# Minibinder design against a Sphingomonadaceae TetR family regulator

Target, a TetR family transcriptional regulator (possibly one domain of it): MKNNFSVSYHFGSMDGLIRNILRDRVIGLEGSRQELIEAGIANGEFSLRFWLECLLHPQLQARDNDGYHAYASILCQYLPHYYPKGFPWQEDGNGDLTPAFNRIVKGLRSCVPDLPSDIFDRRLTNASLLYLNVLVGLSGEPSLDATGSEHYLIKDAIRQSIAVLTAEWID

Starting design, an 85-residue minibinder: MKVPKEDVFFIANYVKNAKGELRELRKKLLRDPKNAGKNLKKIMDYIIKKSKKVGDKDAIEIAEEIKKNADDKELIKEMIKLLKR

Structure prediction before any mutation:
């Protein structure tokens, strides 16, 4: 077996560090995600769009001091290598550290209940990467600071993510 | 209500978005309120069967809990309210 085909090959000895960074950041988003979930549930919202917004809009707060979305950039580079394993912070049974994230995923799945689990996981990863890539492309843009989730490209990213999850599934 | 509201929302959302036979089972639940408990159990049985095929463990767990409590009048009222929306 060649030792050059895995995630370890692409990231080498930094894999543990990257996983820790991703885990700390997803835990850091829990508070914002929990608040969005509770507000929407109180208003009777449980649509696919609602759950995607709970998942994705908190990423807007993860800017560095220069206005770059460094966390989104790291995710964009790292997530494709986790097919089909899911998200990296869940790999060793540590999913209980992200209860808000887990509630959102459960809600999303209820909106597309006919998808096999492996297809759902792949589509959710792709929808997330699509949104994150839009954020990376907006790094440093002053208009994002003024508009946040109302920015026209962010709104379109959510529409694209909806389309990814709802695309026809043919057995 | 014996089942958390969020779990009732989950199942209502599942039923609204699922295709095929669940659509007819939903109609029967709404049309025949005197047999709502029985009809809700049938819906839960279908969700459990379907969710085993697609590997949705959360759906199985929640549907089992609702099935266990299908005689709860508050649960029935909330489910019907959500499915009419």
């Amino acid at each position: 077996m060649k030792n050059n085909f895995s995630v370890s090959y692409h990231f080498g000895s930094m894999d543990g560090l990257i996983r820790n960074i991703l885990r700390d950041r997803v835990i850091g988003l829990e508070g914002s995600r929990q608040e969005l979930i509770e507000a929407g549930i109180a208003n009777g919202e449980f649509s696919l769009r609602f759950w995607l917004e709970c998942l994705l809009h908190p990423q807007l707060q993860a800017r560095d001091n220069d206005g770059y979305h460094a966390y989104a950039s790291i995710l964009c580079q790292y997530l494709p290598h986790y097919y089909p394993k899911g998200f990296p912070w869940q790999e060793d049974g540590n999913g209980d550290l992200t209860p808000a994230f887990n509630r959102i995923v459960k809600g999303l799945r209820s909106c597309v209940p006919d998808l096999p689990s492996d297809i759902f996981d792949r589509r959710l990863t792709n929808a997330s990467l699509l949104y994150l890539n839009v954020l990376v492309g907006l790094s440093g843009e002053p208009s994002l600071d003024a508009t946040g989730s109302e920015h026209y490209l962010i709104k379109d990213a959510i529409r694209q993510s909806i389309a990814v999850l709802t695309a026809e599934w043919i057995d | 209500m014996k089942v958390p509201k969020e779990d009732v929302f989950f199942i209502a959302n599942y039923v609204k978005n699922a295709k095929g036979e669940l659509r007819e089972l939903r109609k029967k639940l709404l049309r025949d309120p005197k047999n709502a408990g029985k009809n809700l159990k049938k819906i839960m049985d279908y969700i459990i069967k379907k969710s085993k095929k697609v590997g949705d463990k959360d759906a199985i767990e929640i549907a089992e809990e609702i099935k266990k409590n299908a005689d709860d009048k508050e649960l029935i009222k909330e489910m019907i309210k959500l499915l009419k929306r």

The site on the target has two neighbouring parts. One comprises helical Ile41 and the loop carrying Gly44 and Phe46. The other is a helix presenting Arg103, Lys106, Arg109, Ser110 and Cys111, followed by the stretch from Pro113 to Ser117. The binder meets them mainly with helix 1, the end of helix 3 and the loop after it.

All structures and binding effects here are inferred by computation, not observed in experiments. Each variant is made from, and compared with, the best design so far, called the parent sequence. Changed residues always belong to the binder.

Variant 1. Tyr14 to Trp in helix 1 and Val54 to Leu in helix 3. Tyr14 rests against target Pro113, while Val54 touches target Leu115 and Pro116 and hydrogen-bonds through its backbone to Ser117. The predicted interface is better than that of the parent sequence, and both changes are carried forward. Trp14 now reaches target Ser110 as well, and Leu54 adds Asp114. Larger side chains may cover this surface more fully, but the variant cannot show which change matters.

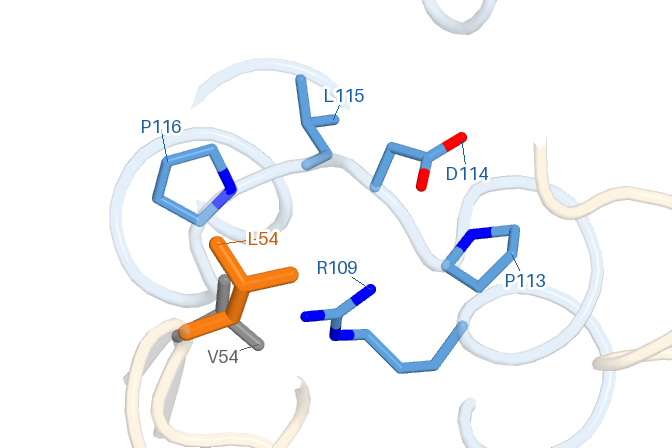
Val54 to Leu beside target Pro113, Asp114, Leu115 and Pro116, with the old side chain gray, the new one orange and target residues blue. The close-ups each come from a single predicted structure, whose polar contacts are dashed; a bond that most other predictions lack is treated as absent in the text.

Variant 2. Phe10 to Ile in helix 1, where the ring lies against target Lys106 and Ser110. For predicted binding, this is strongly detrimental, and Phe10 stays. Ile10 keeps Lys106 but loses Ser110, and binder Leu54 slips off target Leu115. A shorter, branched side chain probably cannot span the target helix as the flat ring does.

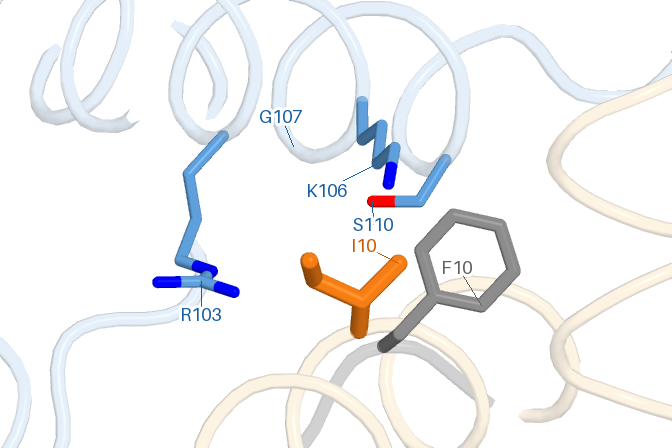
Phe10 to Ile, with target Arg103, Lys106, Gly107 and Ser110.

Variant 3. Lys50 to Phe in helix 3. The lysine lies against target Asp114 and forms a salt bridge with it. The change seems to hurt binding in the model and is dropped. Phe50 still touches Asp114 but cannot pair with its charge, which is the likely cost. Binder Glu6 and Leu54 also lose packing against target Arg103 and Leu115, respectively.

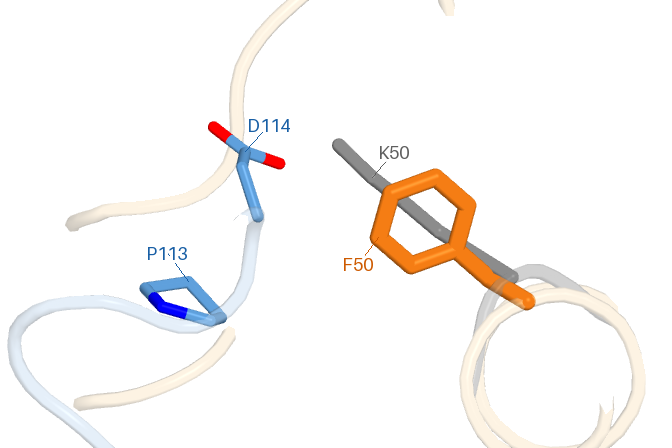
Lys50 to Phe, with target Pro113 and Asp114.

Variant 4. Asn13 to Asp in helix 1. Asn13 sits against target Phe46 and hydrogen-bonds to its backbone and to Ser110, linking the two parts of the site. Once this change is made, the binder is expected to grip far more loosely, so Asn13 stays. The model finds no reliable placement, leaving no new contacts to read. Aspartate has nearly the same shape, but it lacks the amide's hydrogen-bond donor and brings a charge into an enclosed spot, and either could be responsible.

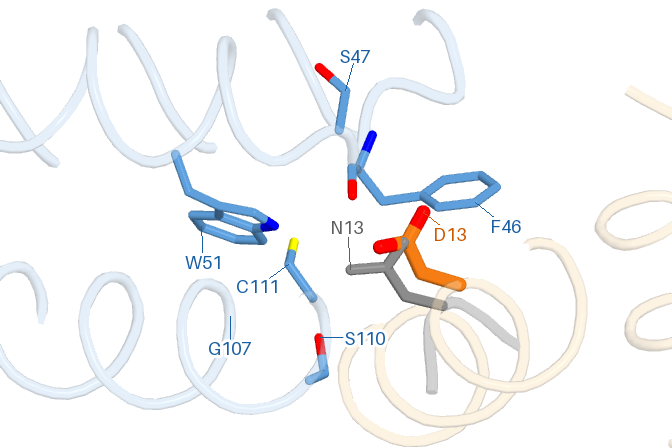
Asn13 to Asp, overlaid on the pose of the parent sequence, with target Phe46, Trp51, Ser110 and Cys111.

Variant 5. Glu6 to Gly in helix 1, where the glutamate lies along target Arg103 and forms a salt bridge with it. In the predictions this worsens binding greatly, and it is not kept. Gly6 makes no lasting contact. Binder Phe9 also loses target Ile41, and binder Asn13 loses its hydrogen bond to the Phe46 backbone. The missing charge pair probably contributes, and glycine's flexibility may loosen the helix too.

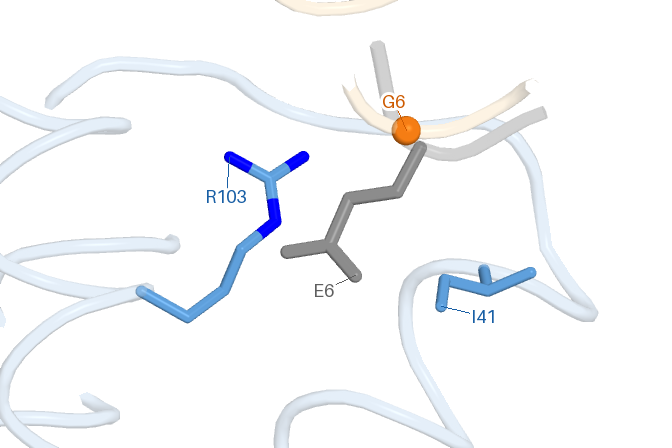
Glu6 to Gly, with target Ile41 and Arg103.

Variant 6. Phe9 to Tyr in helix 1, where the ring covers target Ile41 and Phe46. The modelled interface improves on the parent sequence, and Tyr9 is carried forward. Tyr9 touches only Phe46, which binder Phe10 now reaches as well. No hydrogen bond from the new hydroxyl appears, so the contacts do not clearly explain the gain.

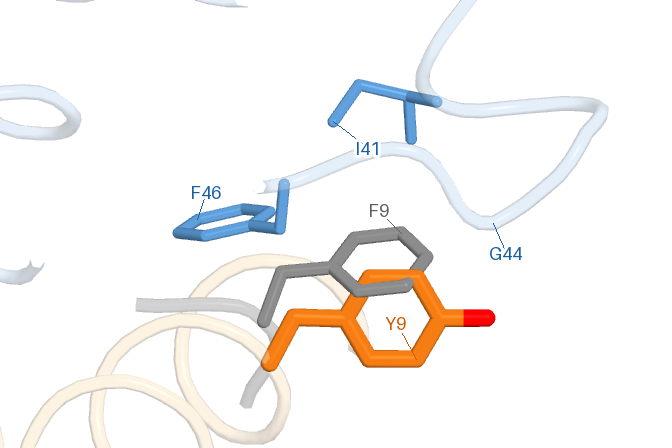
Phe9 to Tyr, with target Ile41, Gly44 and Phe46.

Variant 7. Leu82 to Ala in helix 5. Leu82 touches target Phe46 in the starting design but has no consistent target contact in the parent sequence. The computed effect on binding is beneficial, and Ala82 is carried forward. The alanine only grazes Phe46. However, binder Tyr9 gains target Ile41 and Gly44, and binder Asn13 settles against Ser110, while binder Phe10 leaves Phe46. Removing bulk may give helix 1 room to seat better.

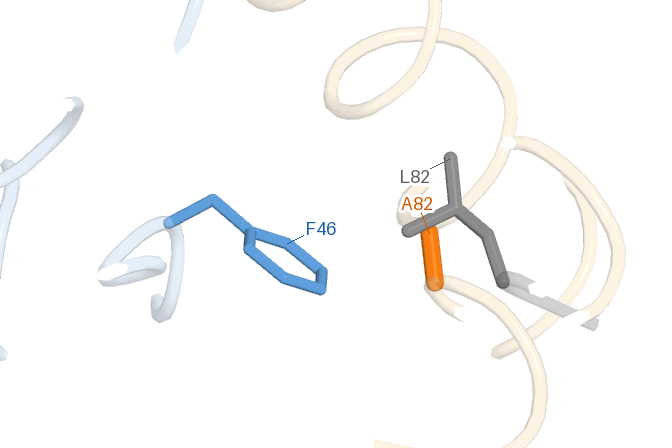
Leu82 to Ala, with target Phe46.

Variant 8. Asn13 to Pro and Trp14 to Phe, both in helix 1. Asn13 holds its two hydrogen bonds amid target Phe46, Ser110 and Cys111, while Trp14 touches Pro113 and makes a backbone hydrogen bond with Ser110. The pair seems to hurt predicted binding badly and is dropped. No dependable bound arrangement emerges. Proline is the likelier cause, since it removes the amide and tends to break helices, but the changes are not tested separately.

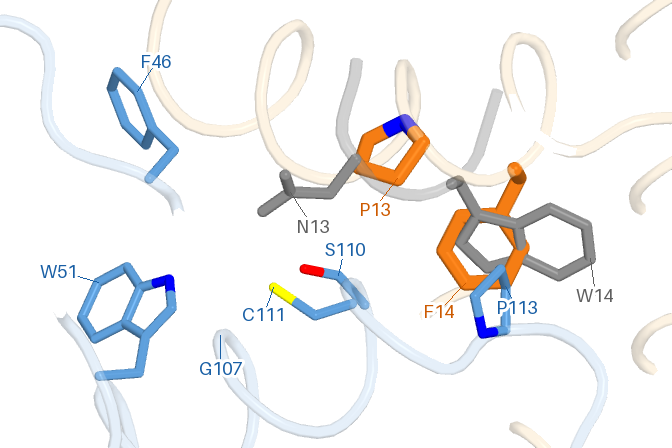
Asn13 to Pro and Trp14 to Phe, with target Phe46, Ser110, Cys111 and Pro113.

Variant 9. Tyr9 to Arg and Phe10 to Met in helix 1. Tyr9 covers target Ile41, Gly44 and Phe46, and Phe10 lies against Lys106 and Ser110. With both changes made, the predicted grip is far looser, and neither is kept. The binder cannot be placed with confidence. Two rigid rings give way to flexible chains, one of them charged and facing a nonpolar patch, which plausibly undermines the packing.

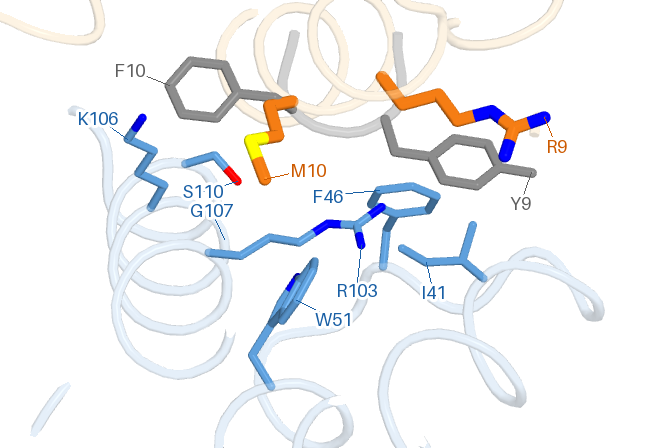
Tyr9 to Arg and Phe10 to Met, with target Ile41, Phe46, Lys106 and Ser110.

Variant 10. Glu6 to Ile and Phe10 to Leu in helix 1. Glu6 pairs with target Arg103, and Phe10 touches Lys106 and Ser110. Together these tend to worsen computed binding, so the parent sequence stands. Ile6 contacts target Ile41 instead of Arg103, Leu10 retains only Lys106, and binder Tyr9 loses Ile41 and Gly44. The lost salt bridge and lost ring echo variants 5 and 2, though their shares here are unknown.

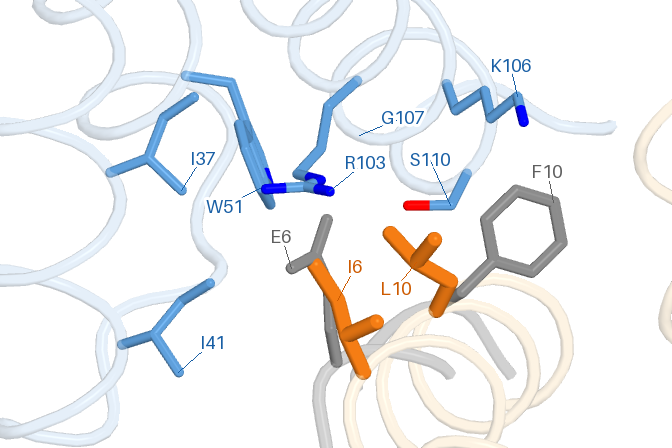
Glu6 to Ile and Phe10 to Leu, with target Ile41, Arg103, Lys106 and Ser110.

Variant 11. Lys50 to Met in helix 3 and Asp58 to Ser in helix 4. Lys50 pairs with target Asp114, and Asp58 rests against target Lys106. The predicted interface is worse than that of the parent sequence, and both changes are dropped. Met50 has no stable hold on the target, while Ser58 still touches Lys106. Each change removes a charge opposite to its partner's, so either may contribute.

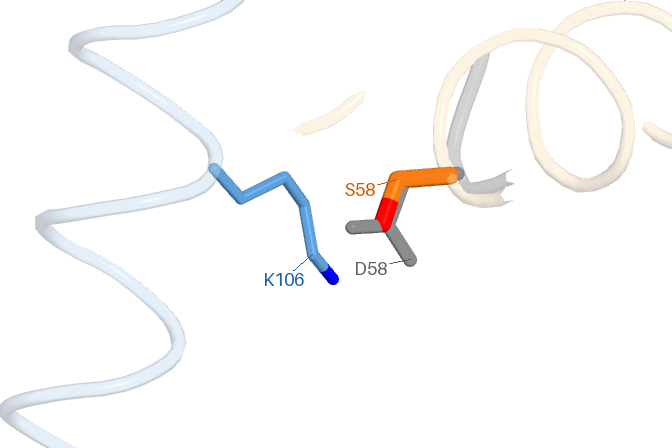
Asp58 to Ser, with target Lys106.

Variant 12. Tyr9 to Phe restores the original helix 1 residue, where the tyrosine covers target Ile41, Gly44 and Phe46. For modelled binding this is about neutral, and Tyr9 stays. Phe9 touches the same three residues. With Ala82 present, the ring appears sufficient and the hydroxyl dispensable, despite the gain in variant 6.

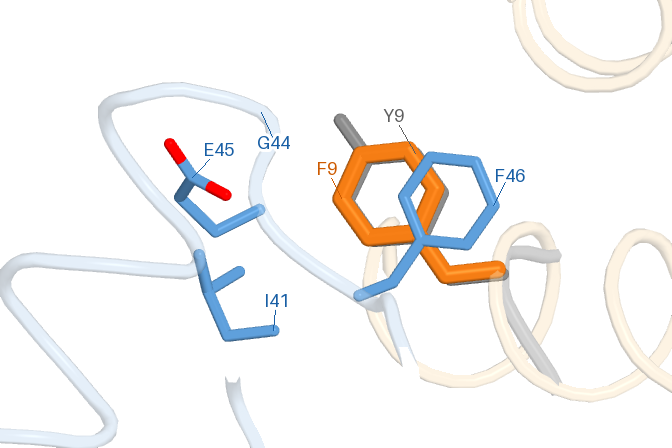
Tyr9 to Phe, with target Ile41, Gly44, Glu45 and Phe46.

Variant 13. Lys50 to Tyr and Leu54 to Tyr in helix 3. Lys50 pairs with target Asp114. Leu54 touches Asp114 and Pro116, and its backbone hydrogen-bonds to Arg109 and Ser117. The changes seem to hurt binding severely in the model and are not kept. Tyr50 offers Asp114 a hydrogen bond in place of the salt bridge, and Tyr54 loses Asp114, Arg109 and part of the bonding to Ser117. Two bulky rings may fit this loop poorly, and a new salt bridge from binder Asp7 to target Lys106 does not compensate.

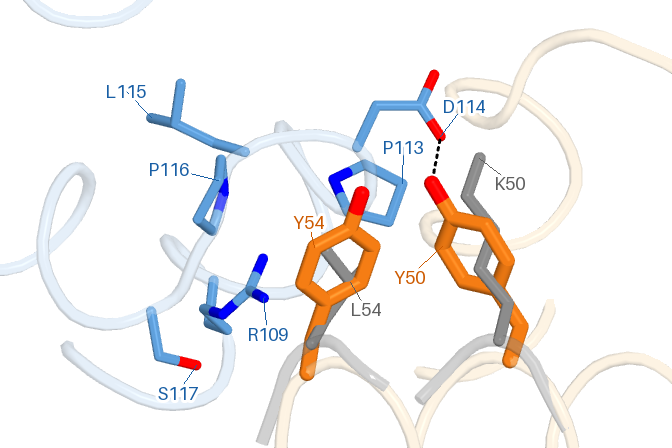
Lys50 to Tyr and Leu54 to Tyr, with target Arg109, Asp114, Pro116 and Ser117.

Variant 14. Lys16 to Met in helix 1 and Asp56 to Ala in the loop after helix 3. Lys16 only brushes target Phe46, whereas Asp56 lies against target Arg109 in a salt bridge. The binder is then expected to grip far more loosely, and both changes are dropped. Met16 makes no persistent contact, Ala56 only skims Arg109 and Ser117, and binder Phe10 shifts from target Ser110 toward Trp51 and Gly107. The lost salt bridge is the likelier cause, though it is not isolated.

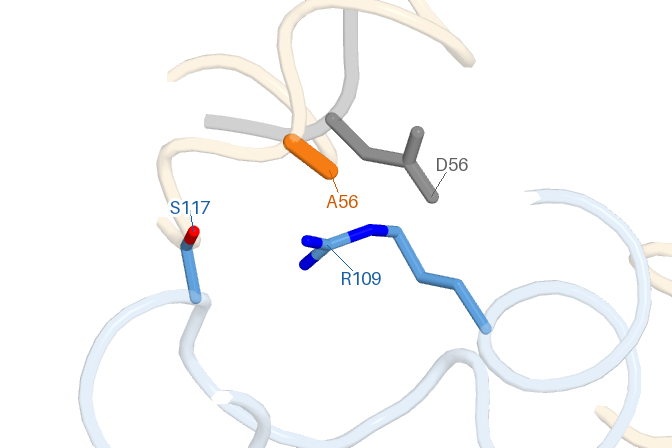
Asp56 to Ala, with target Arg109 and Ser117.

Variant 15. Trp14 to Tyr restores another original helix 1 residue. Trp14 touches target Pro113 and shares a backbone hydrogen bond with Ser110. This tends to leave predicted binding alone, and Trp14 stays. Tyr14 makes the same contacts, so either ring seems to suit the proline. That hints that Leu54 supplied the gain in variant 1, although other positions have changed since.

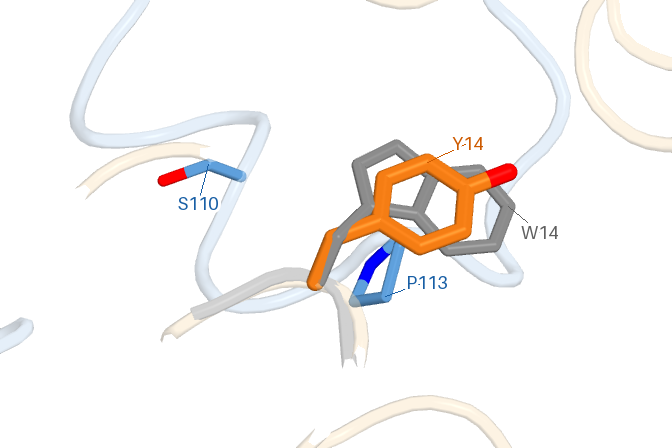
Trp14 to Tyr, with target Ser110 and Pro113.

Variant 16. Asp58 to Thr in helix 4, where the aspartate rests against target Lys106. The computed interface is worse than that of the parent sequence, so Asp58 stays. Thr58 still touches Lys106, but binder Tyr9 loses target Ile41 and Gly44, and binder Asn13 loses Cys111. Although Asp58 shows no salt bridge, its negative charge may suit this basic surface, which would also fit variant 11.

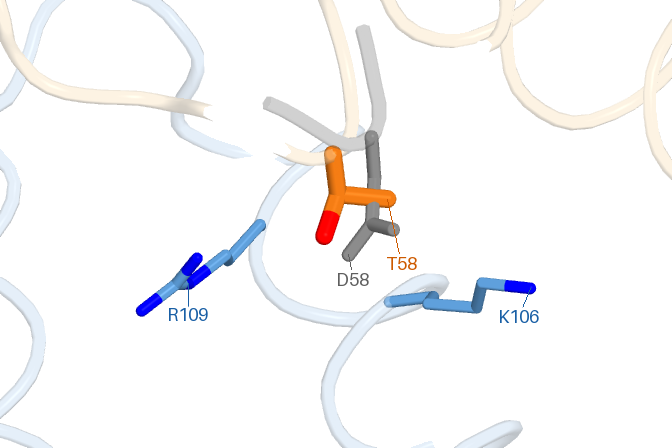
Asp58 to Thr, with target Lys106 and Arg109.

The best design overall is variant 7, which combines Phe9 to Tyr, Tyr14 to Trp, Val54 to Leu and Leu82 to Ala. It is predicted to bind far better than the starting design, with a confidently modelled interface.

Final sequence: MKVPKEDVYFIANWVKNAKGELRELRKKLLRDPKNAGKNLKKIMDYIIKKSKKLGDKDAIEIAEEIKKNADDKELIKEMIKALKR

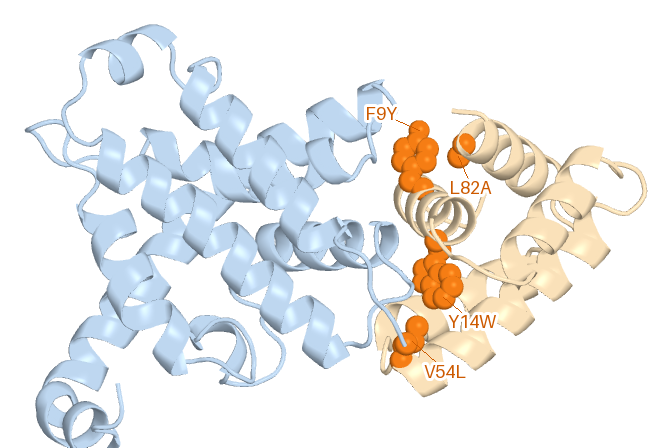
The whole final complex, with the target pale blue, the binder pale orange and side chains that differ from the start as orange spheres.

Against this target, the predictions favor a binder helix with aromatic rings around a neutral amide. Asn13 links target Phe46 and Ser110, and Phe10 spans Lys106 and Ser110. Position 9 takes Tyr or Phe against Ile41 and Phe46, and position 14 takes Trp or Tyr against Pro113.

Around this core, they favor complementary charges: binder Glu6 for target Arg103, Lys50 for Asp114, Asp58 near Lys106 and, less certainly, Asp56 for Arg109. Leucine appears to suit position 54, with its backbone bonded to target Arg109 and Ser117, and a small side chain suits position 82. The changes to avoid, on these predictions, are replacing Asn13, trading the Phe10 ring for a non-aromatic chain, and neutralizing the charged partners, even when the replacement still touches the target.